# Reading a nanobody interface on prephenate dehydrogenase

The target is prephenate dehydrogenase from Alteromonadaceae, and the binder is a nanobody; residues are numbered sequentially along each chain.

Target sequence: MDKTKLIEQIQENLKDIYHKAIDADTVIQQQQEQGKAKYTELFKDSLFKAKDRQFLPYVEELASDLVLLQESQDDEHFVTQLKVMVAKLEQIHGLLANFKQLTR

Starting binder sequence: QVQLQESGGGLVQAGGSLRLSCAASGSVSGALSMTWYRQAPGKQREWVATMILGSILDYASSVEGRFTLSRDNAKNTVYLQMNSLKPEDTAVYYCNLFQRGADYWGQGTQVTVSS

Every structure and every change in binding below is computed by a model that scores predicted interfaces; none is measured.

## Trial 1

Q: In the binder's CDR3, R100 makes a hydrogen bond to the target's E90 through its backbone. The swap is R100G, which removes the whole side chain. True or false: compared with the current lead, here the starting design, R100G changes binding to the target very little.

A: False; binding is predicted to improve. G100 keeps the backbone hydrogen bond to E90, which never needed the arginine side chain. The contacts show why the swap is tolerated, but not why it helps. R100G is carried forward.

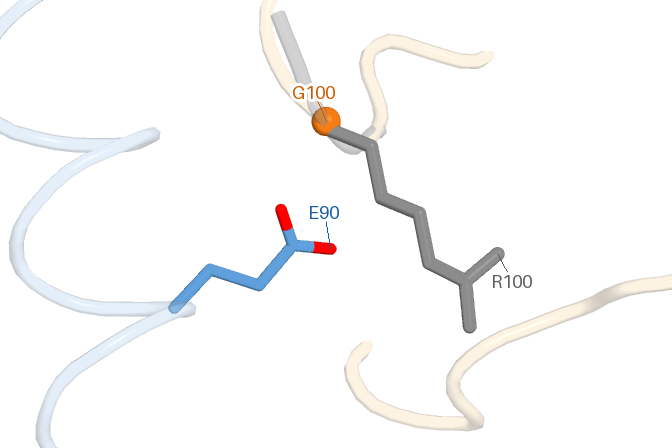
Close-up of the binder swap R100G, with the old side chain in gray, the new residue in orange and the target's E90 in blue. These views use one predicted model apiece and draw its polar contacts as dashes; some don't hold up in repeat predictions, and the text doesn't count them.

## Trial 2

Q: L53, in the binder's CDR2, packs against V86, L89 and E90 of the target. The swap is L53A, which keeps a nonpolar side chain but makes it much smaller. Would swapping the current lead for the L53A variant improve our predicted hit against the target?

A: No, a setback in the prediction. The binder settles into a different pose, where A53 rests against the target's E60 instead. Alanine probably offers too little surface to hold the original greasy contacts. The lead stays as it was.

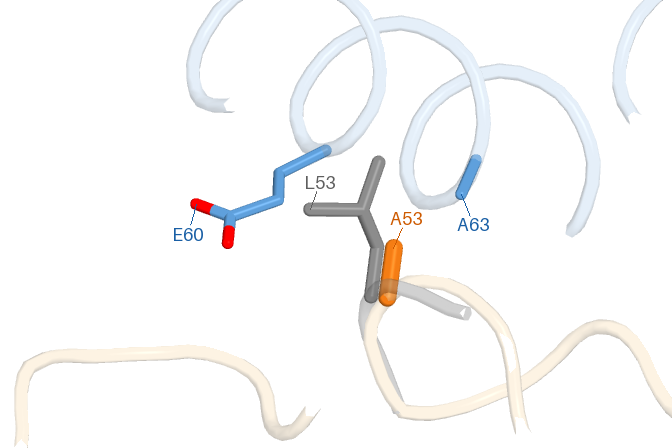
Close-up of L53A, with the old binder laid onto the new pose and the target's E60 and A63 drawn.

## Trial 3

Q: F98, in the binder's CDR3, packs against the target's K83, V86 and A87. The swap is F98R, trading an aromatic ring for a long, positively charged chain. Would F98R likely compromise the hold of the binder on the target?

A: Yes, the model expects a severe loss. It finds no pose for the variant that can be trusted, so there are no new contacts to read. A likely reason is that arginine brings positive charge towards K83, which is also positive, while giving up the ring. The lead is unchanged.

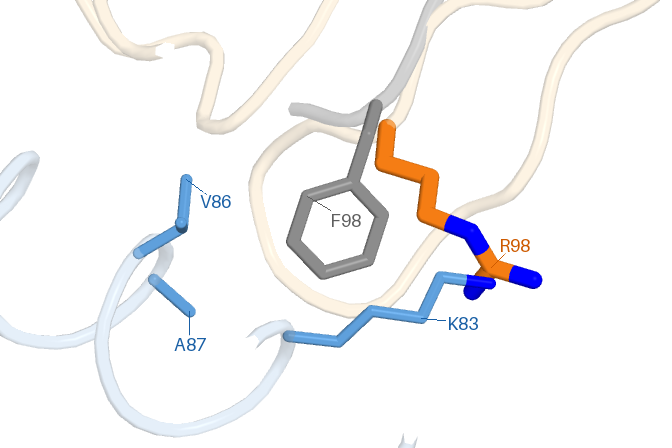
Close-up of F98R, with the variant laid onto the earlier design's pose and the target's K83, V86 and A87 drawn.

## Trial 4

Q: S33, in the binder's CDR1, makes only slight contact with the target's V86. The swap is S33I, from a small polar residue to a bulky greasy one. True or false: compared with the current lead, S33I changes binding to the target very little.

A: False; binding is predicted to deteriorate sharply. The model no longer places the binder with any confidence. V86 is itself greasy, so polarity alone would not predict this; the added bulk may be the problem. The swap is dropped.

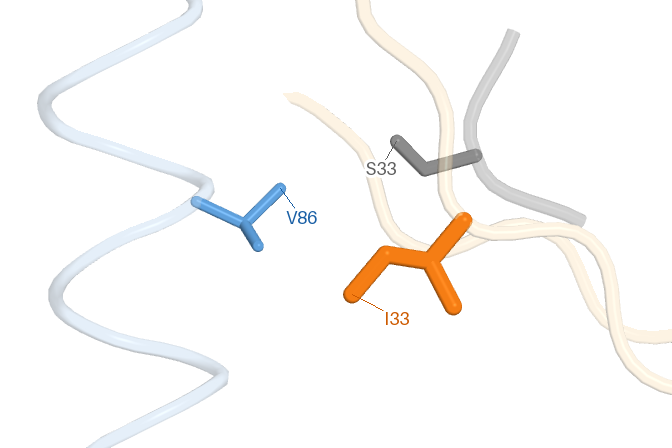
Close-up of S33I, with the target's V86 drawn.

## Trial 5

Q: D58, in the binder's CDR2, uses its side chain to hydrogen-bond to the backbone of the target's D2, and it also packs on L6. The swap is D58S, to a shorter, uncharged residue. Would swapping the current lead for the D58S variant improve our predicted hit?

A: No, a large predicted setback, and the variant has no dependable pose. Serine can still form hydrogen bonds, but it is shorter and lacks the negative charge, so it probably cannot stand in for aspartate here. The lead keeps D58.

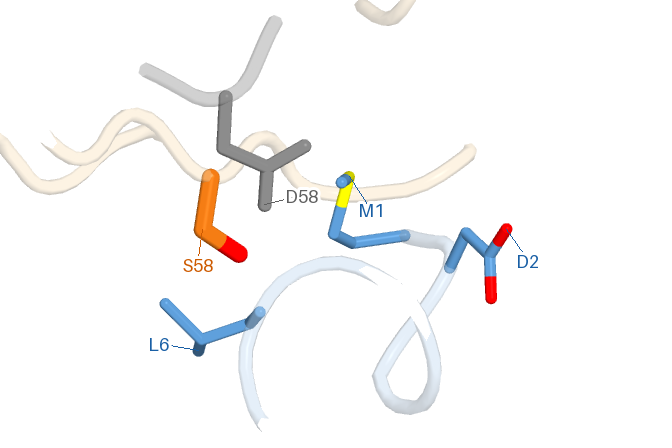
Close-up of D58S, with the target's M1, D2 and L6 drawn.

## Trial 6

Q: I56, in the binder's CDR2, packs against Q9 and I10 of the target. The swap is I56T, which gives a smaller side chain carrying a hydroxyl group. Would I56T likely compromise the hold of the binder on the target?

A: Yes, and badly, by the model's estimate. No reliable pose emerges. Threonine is less greasy than isoleucine, which probably suits a neighbor like I10 less well. The lead keeps I56.

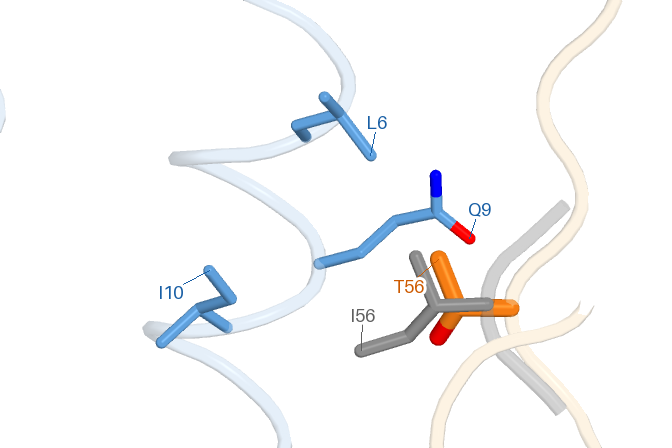
Close-up of I56T, with the variant laid onto the earlier design's pose and the target's L6, Q9 and I10 drawn.

## Trial 7

Q: Position 98 again, where the lead's F98 still packs on the target's K83, V86 and A87. This time the swap is F98A, which removes the ring without adding charge. True or false: compared with the current lead, F98A changes binding to the target very little.

A: False; binding is predicted to deteriorate greatly, again without a pose to rely on. Since alanine is uncharged, charge cannot be the whole story at this position. Losing the large aromatic surface is the likelier common thread. The lead is unchanged.

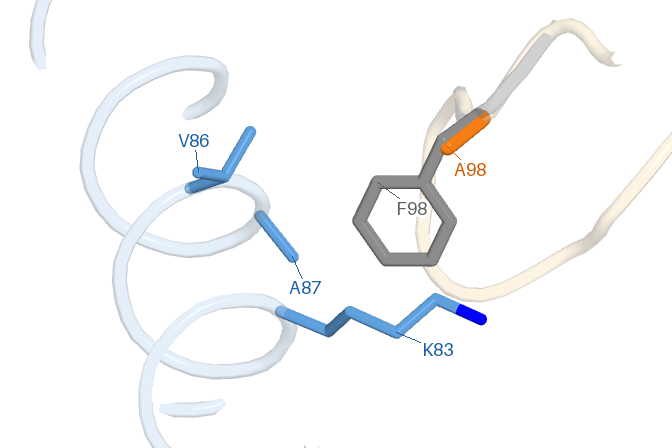
Close-up of F98A, with the variant laid onto the earlier design's pose and the target's K83, V86 and A87 drawn.

## Trial 8

Q: Two CDR3 swaps arrive together, F98Y/G101S. F98 packs on the target's K83, V86 and A87, while G101 only grazes A87. Tyrosine keeps the ring and adds a hydroxyl; serine adds a small polar side chain. Would swapping the current lead for the F98Y/G101S variant improve our predicted hit?

A: No, a large predicted setback, with no trustworthy pose. The ring survives, so its loss cannot be the explanation. The pair was tried only as a pair, and nothing here says which swap does the harm. Neither is kept.

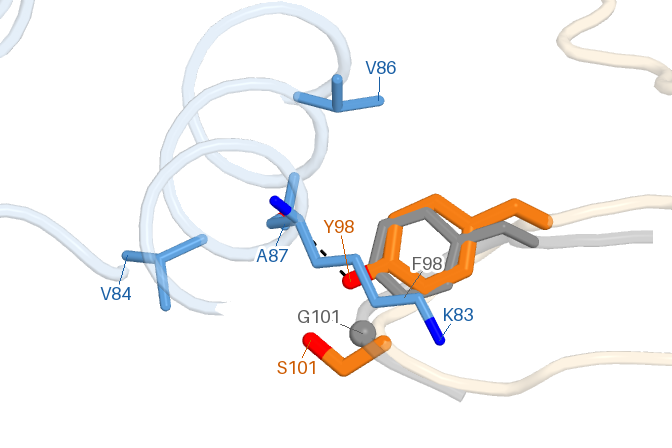
Close-up of F98Y/G101S, with the target's K83, V84, V86 and A87 drawn.

## Trial 9

Q: T35, in the binder's CDR1, has no steady contact with the target. The swap is T35W, from a small polar residue to the largest aromatic one. Would T35W likely compromise the hold of the binder on the target?

A: Unlikely; the hold would probably tighten, and by a large margin in the prediction. W35 now packs on M1, V79, L82 and K83, adding broad aromatic surface where there was none. The pose shifts too. S33 gains a hydrogen bond to E90, L53 reaches N13, and the backbone of L57 bonds to K5. In exchange, S29 loses its hydrogen bond to E90, I56 its packing on I10, and F98 its packing on V86. T35W joins R100G in the lead.

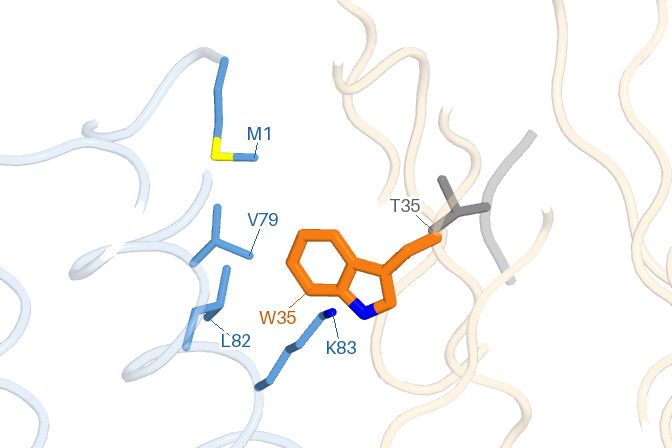
Close-up of T35W, with the target's M1, V79, L82 and K83 drawn.

## Trial 10

Q: L57, in the binder's CDR2, now hydrogen-bonds to the target's K5 through its backbone. The swap is L57Y, exchanging a greasy side chain for a larger aromatic one. True or false: compared with the current lead, L57Y changes binding to the target very little.

A: True, as far as the model can tell. Y57 makes the same backbone hydrogen bond to K5, and that bond probably depends little on which of these two side chains is present. With no clear gain, the lead keeps L57.

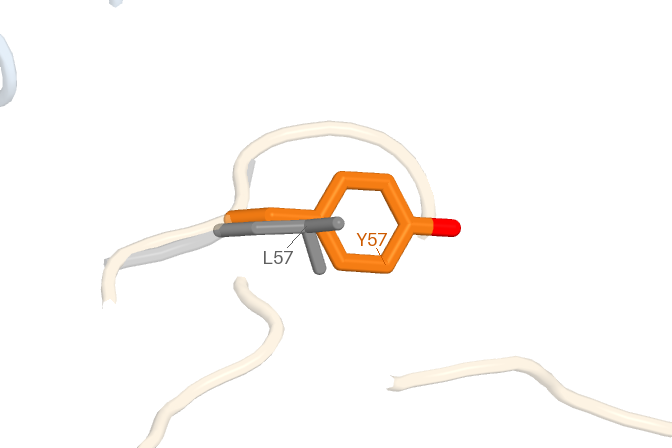
Close-up of L57Y, where no target residue is close enough to be drawn.

## Trial 11

Q: The next pair is I52L/F98Y. In CDR2, I52 packs on the target's L82 and V86; in CDR3, F98 packs on K83, V84 and A87. The first swap only rearranges a greasy side chain, and the second adds a hydroxyl to the ring. Would swapping the current lead for the I52L/F98Y variant improve our predicted hit?

A: Yes, an improvement in the prediction. L52 and Y98 touch the same target residues as their predecessors, so the contacts don't explain the gain, and the credit can't be divided between them. Tyrosine at 98 is evidently compatible with this lead, unlike in its earlier pairing with G101S. Both swaps are carried forward.

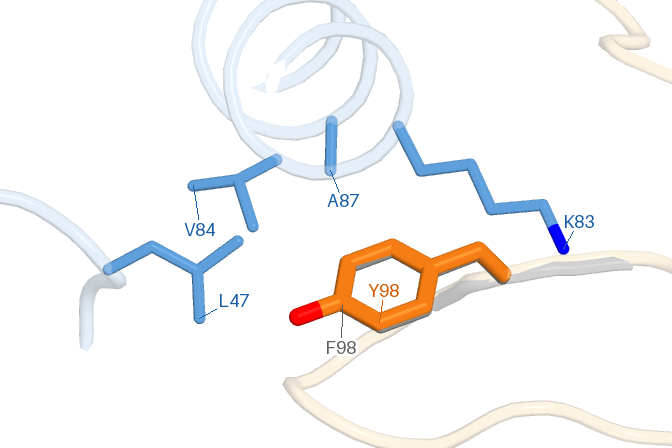
Close-up of F98Y from this pair, with the target's L47, K83, V84 and A87 drawn.

## Trial 12

Q: S33, in CDR1, now hydrogen-bonds to the target's E90. The swap is S33H, to a larger side chain that can also form hydrogen bonds. Would S33H likely compromise the hold of the binder on the target?

A: Yes, a severe loss is predicted. That is surprising on contacts alone: H33 keeps the hydrogen bond to E90 and packs on V86 and E90, and A31 adds a backbone hydrogen bond to E90. The one listed loss is L53's packing on N13. Bulk at 33 may be the cost, as with isoleucine, but this is a tentative reading. The lead keeps S33.

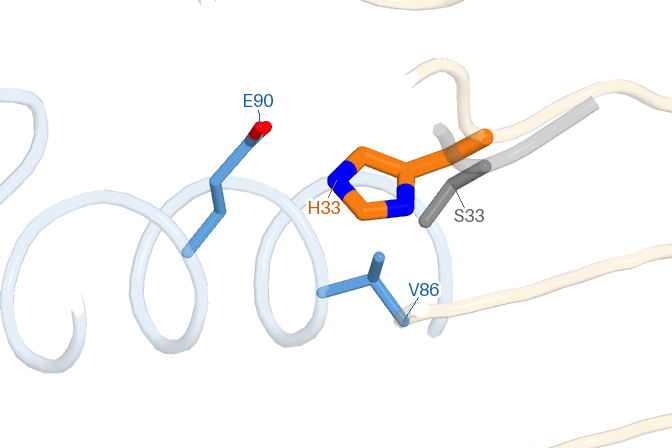
Close-up of S33H, with the target's V86 and E90 drawn.

## Trial 13

Q: Two neighbors in CDR2 change together, I56V/L57P. I56 packs on the target's Q9, and L57 holds K5 with a backbone hydrogen bond. Valine is slightly smaller than isoleucine; proline has a rigid, ring-closed backbone. True or false: compared with the current lead, I56V/L57P changes binding to the target very little.

A: False; binding is predicted to deteriorate greatly. V56 forms a backbone hydrogen bond to Q9, but P57 has no steady contact, and D58 no longer packs on L6. Proline's restricted backbone may account for the lost bond to K5, though the two swaps are not separated. Neither is kept.

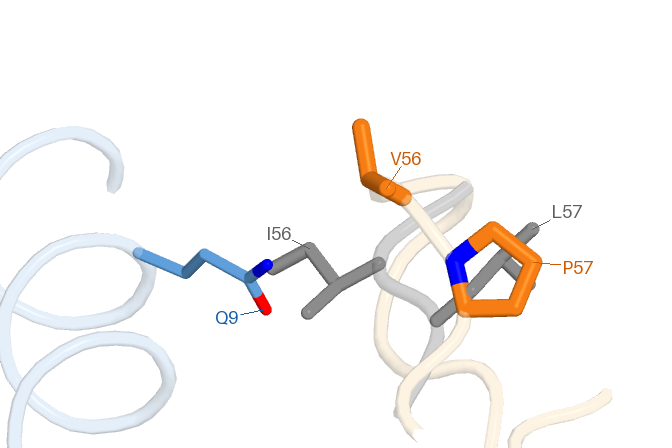
Close-up of I56V/L57P, with the old binder laid onto the new pose and the target's Q9 drawn.

## Trial 14

Q: The pair is L53P/Y98K. L53 packs on the target's N13, V86, L89 and E90; Y98 packs on K83, V84 and A87. One greasy side chain becomes proline, and one aromatic ring becomes a positive chain. Would swapping the current lead for the L53P/Y98K variant improve our predicted hit?

A: No, a large predicted setback. The binder adopts a different pose, with P53 against A63 and K98 against L56. Both original sets of contacts vanish, so the blame may be shared, and the pair doesn't show how. The lead is unchanged.

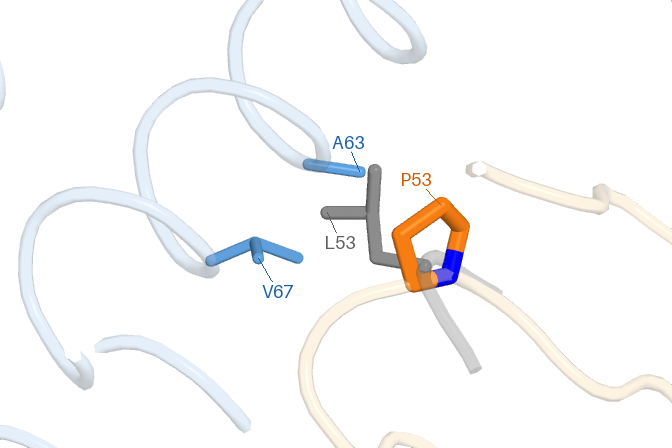
Close-up of L53P from this pair, with the old binder laid onto the new pose and the target's A63 and V67 drawn.

## Trial 15

Q: Two CDR3 swaps come together, Y98R/D103E. Y98 packs on the target's K83, V84 and A87, and D103 forms a salt bridge with K83. Glutamate keeps the negative charge on a longer side chain. Would Y98R/D103E likely compromise the hold of the binder on the target?

A: Yes, severely, in the model's view, and no pose is dependable. Arginine again puts positive charge near K83 in place of a ring, a plausible cause given F98R. The effect of D103E alone remains unknown. The lead keeps Y98 and D103.

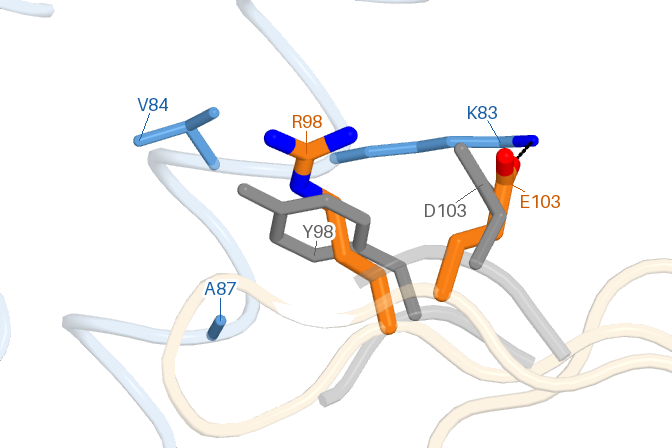
Close-up of Y98R/D103E, with the target's K83, V84 and A87 drawn.

## Trial 16

Q: S29, in CDR1, has only a faint contact with the target's E90. The swap is S29M, to a longer, greasy side chain. True or false: compared with the current lead, S29M changes binding to the target very little.

A: True, by prediction. M29 brushes E90 as faintly as S29 did, so the position probably carries little of the interface. The lead keeps S29.

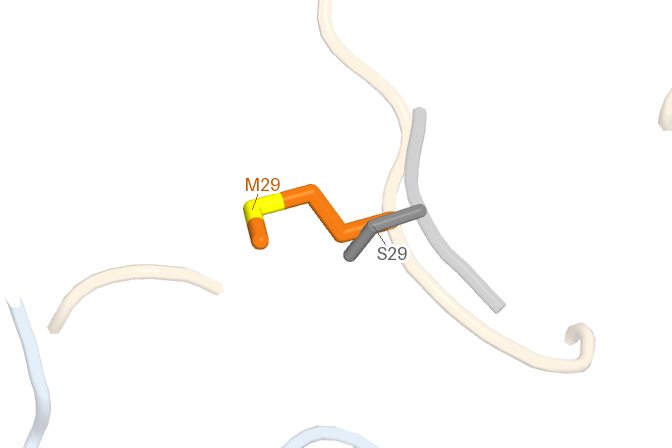
Close-up of S29M, where no target residue is close enough to be drawn.

## What this target wants from a binder

The best design overall carries R100G, T35W, I52L and F98Y, and is predicted to bind far better than the start.

Final binder sequence: QVQLQESGGGLVQAGGSLRLSCAASGSVSGALSMWWYRQAPGKQREWVATMLLGSILDYASSVEGRFTLSRDNAKNTVYLQMNSLKPEDTAVYYCNLYQGGADYWGQGTQVTVSS

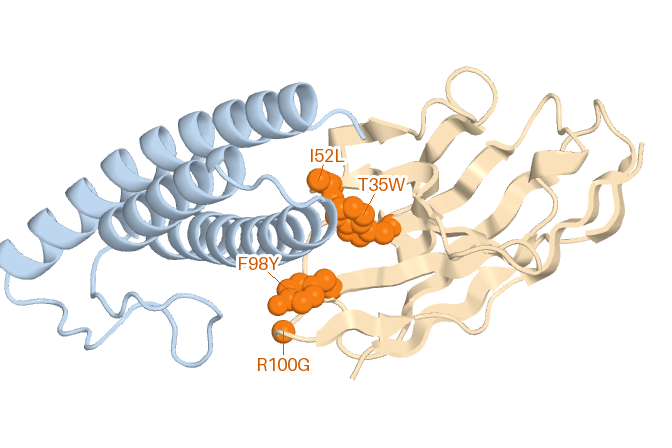
The whole final complex, with the target in pale blue, the binder in pale orange and the side chains that differ from the start as orange spheres.

The predictions favor a binder that covers the greasy surface around the target's V79, L82, V86 and A87 while respecting the charges of K83 and E90. Position 35 wants a broad aromatic: tryptophan there brings the largest predicted gain. Position 98 also appears to need an aromatic ring, since alanine and arginine each fail alone. Tyrosine works alongside I52L but not alongside G101S, so the ring is not sufficient by itself.

In CDR2, leucine is favored at 53 and isoleucine at 56, with a greasy residue at 52, where leucine was tried only together with F98Y. Position 57 serves through its backbone and accepts leucine or tyrosine; proline is a risk, though it was tested only beside I56V. Aspartate at 58 is worth keeping for its bond to the backbone of D2.

Position 33 is best left as small serine, and glycine is favored at 100. D103 pairs sensibly with K83, but no trial tests it alone. Position 29 looks free to vary. Above all, the predictions advise against placing positive charge at 98 or shrinking the greasy side chain at 53.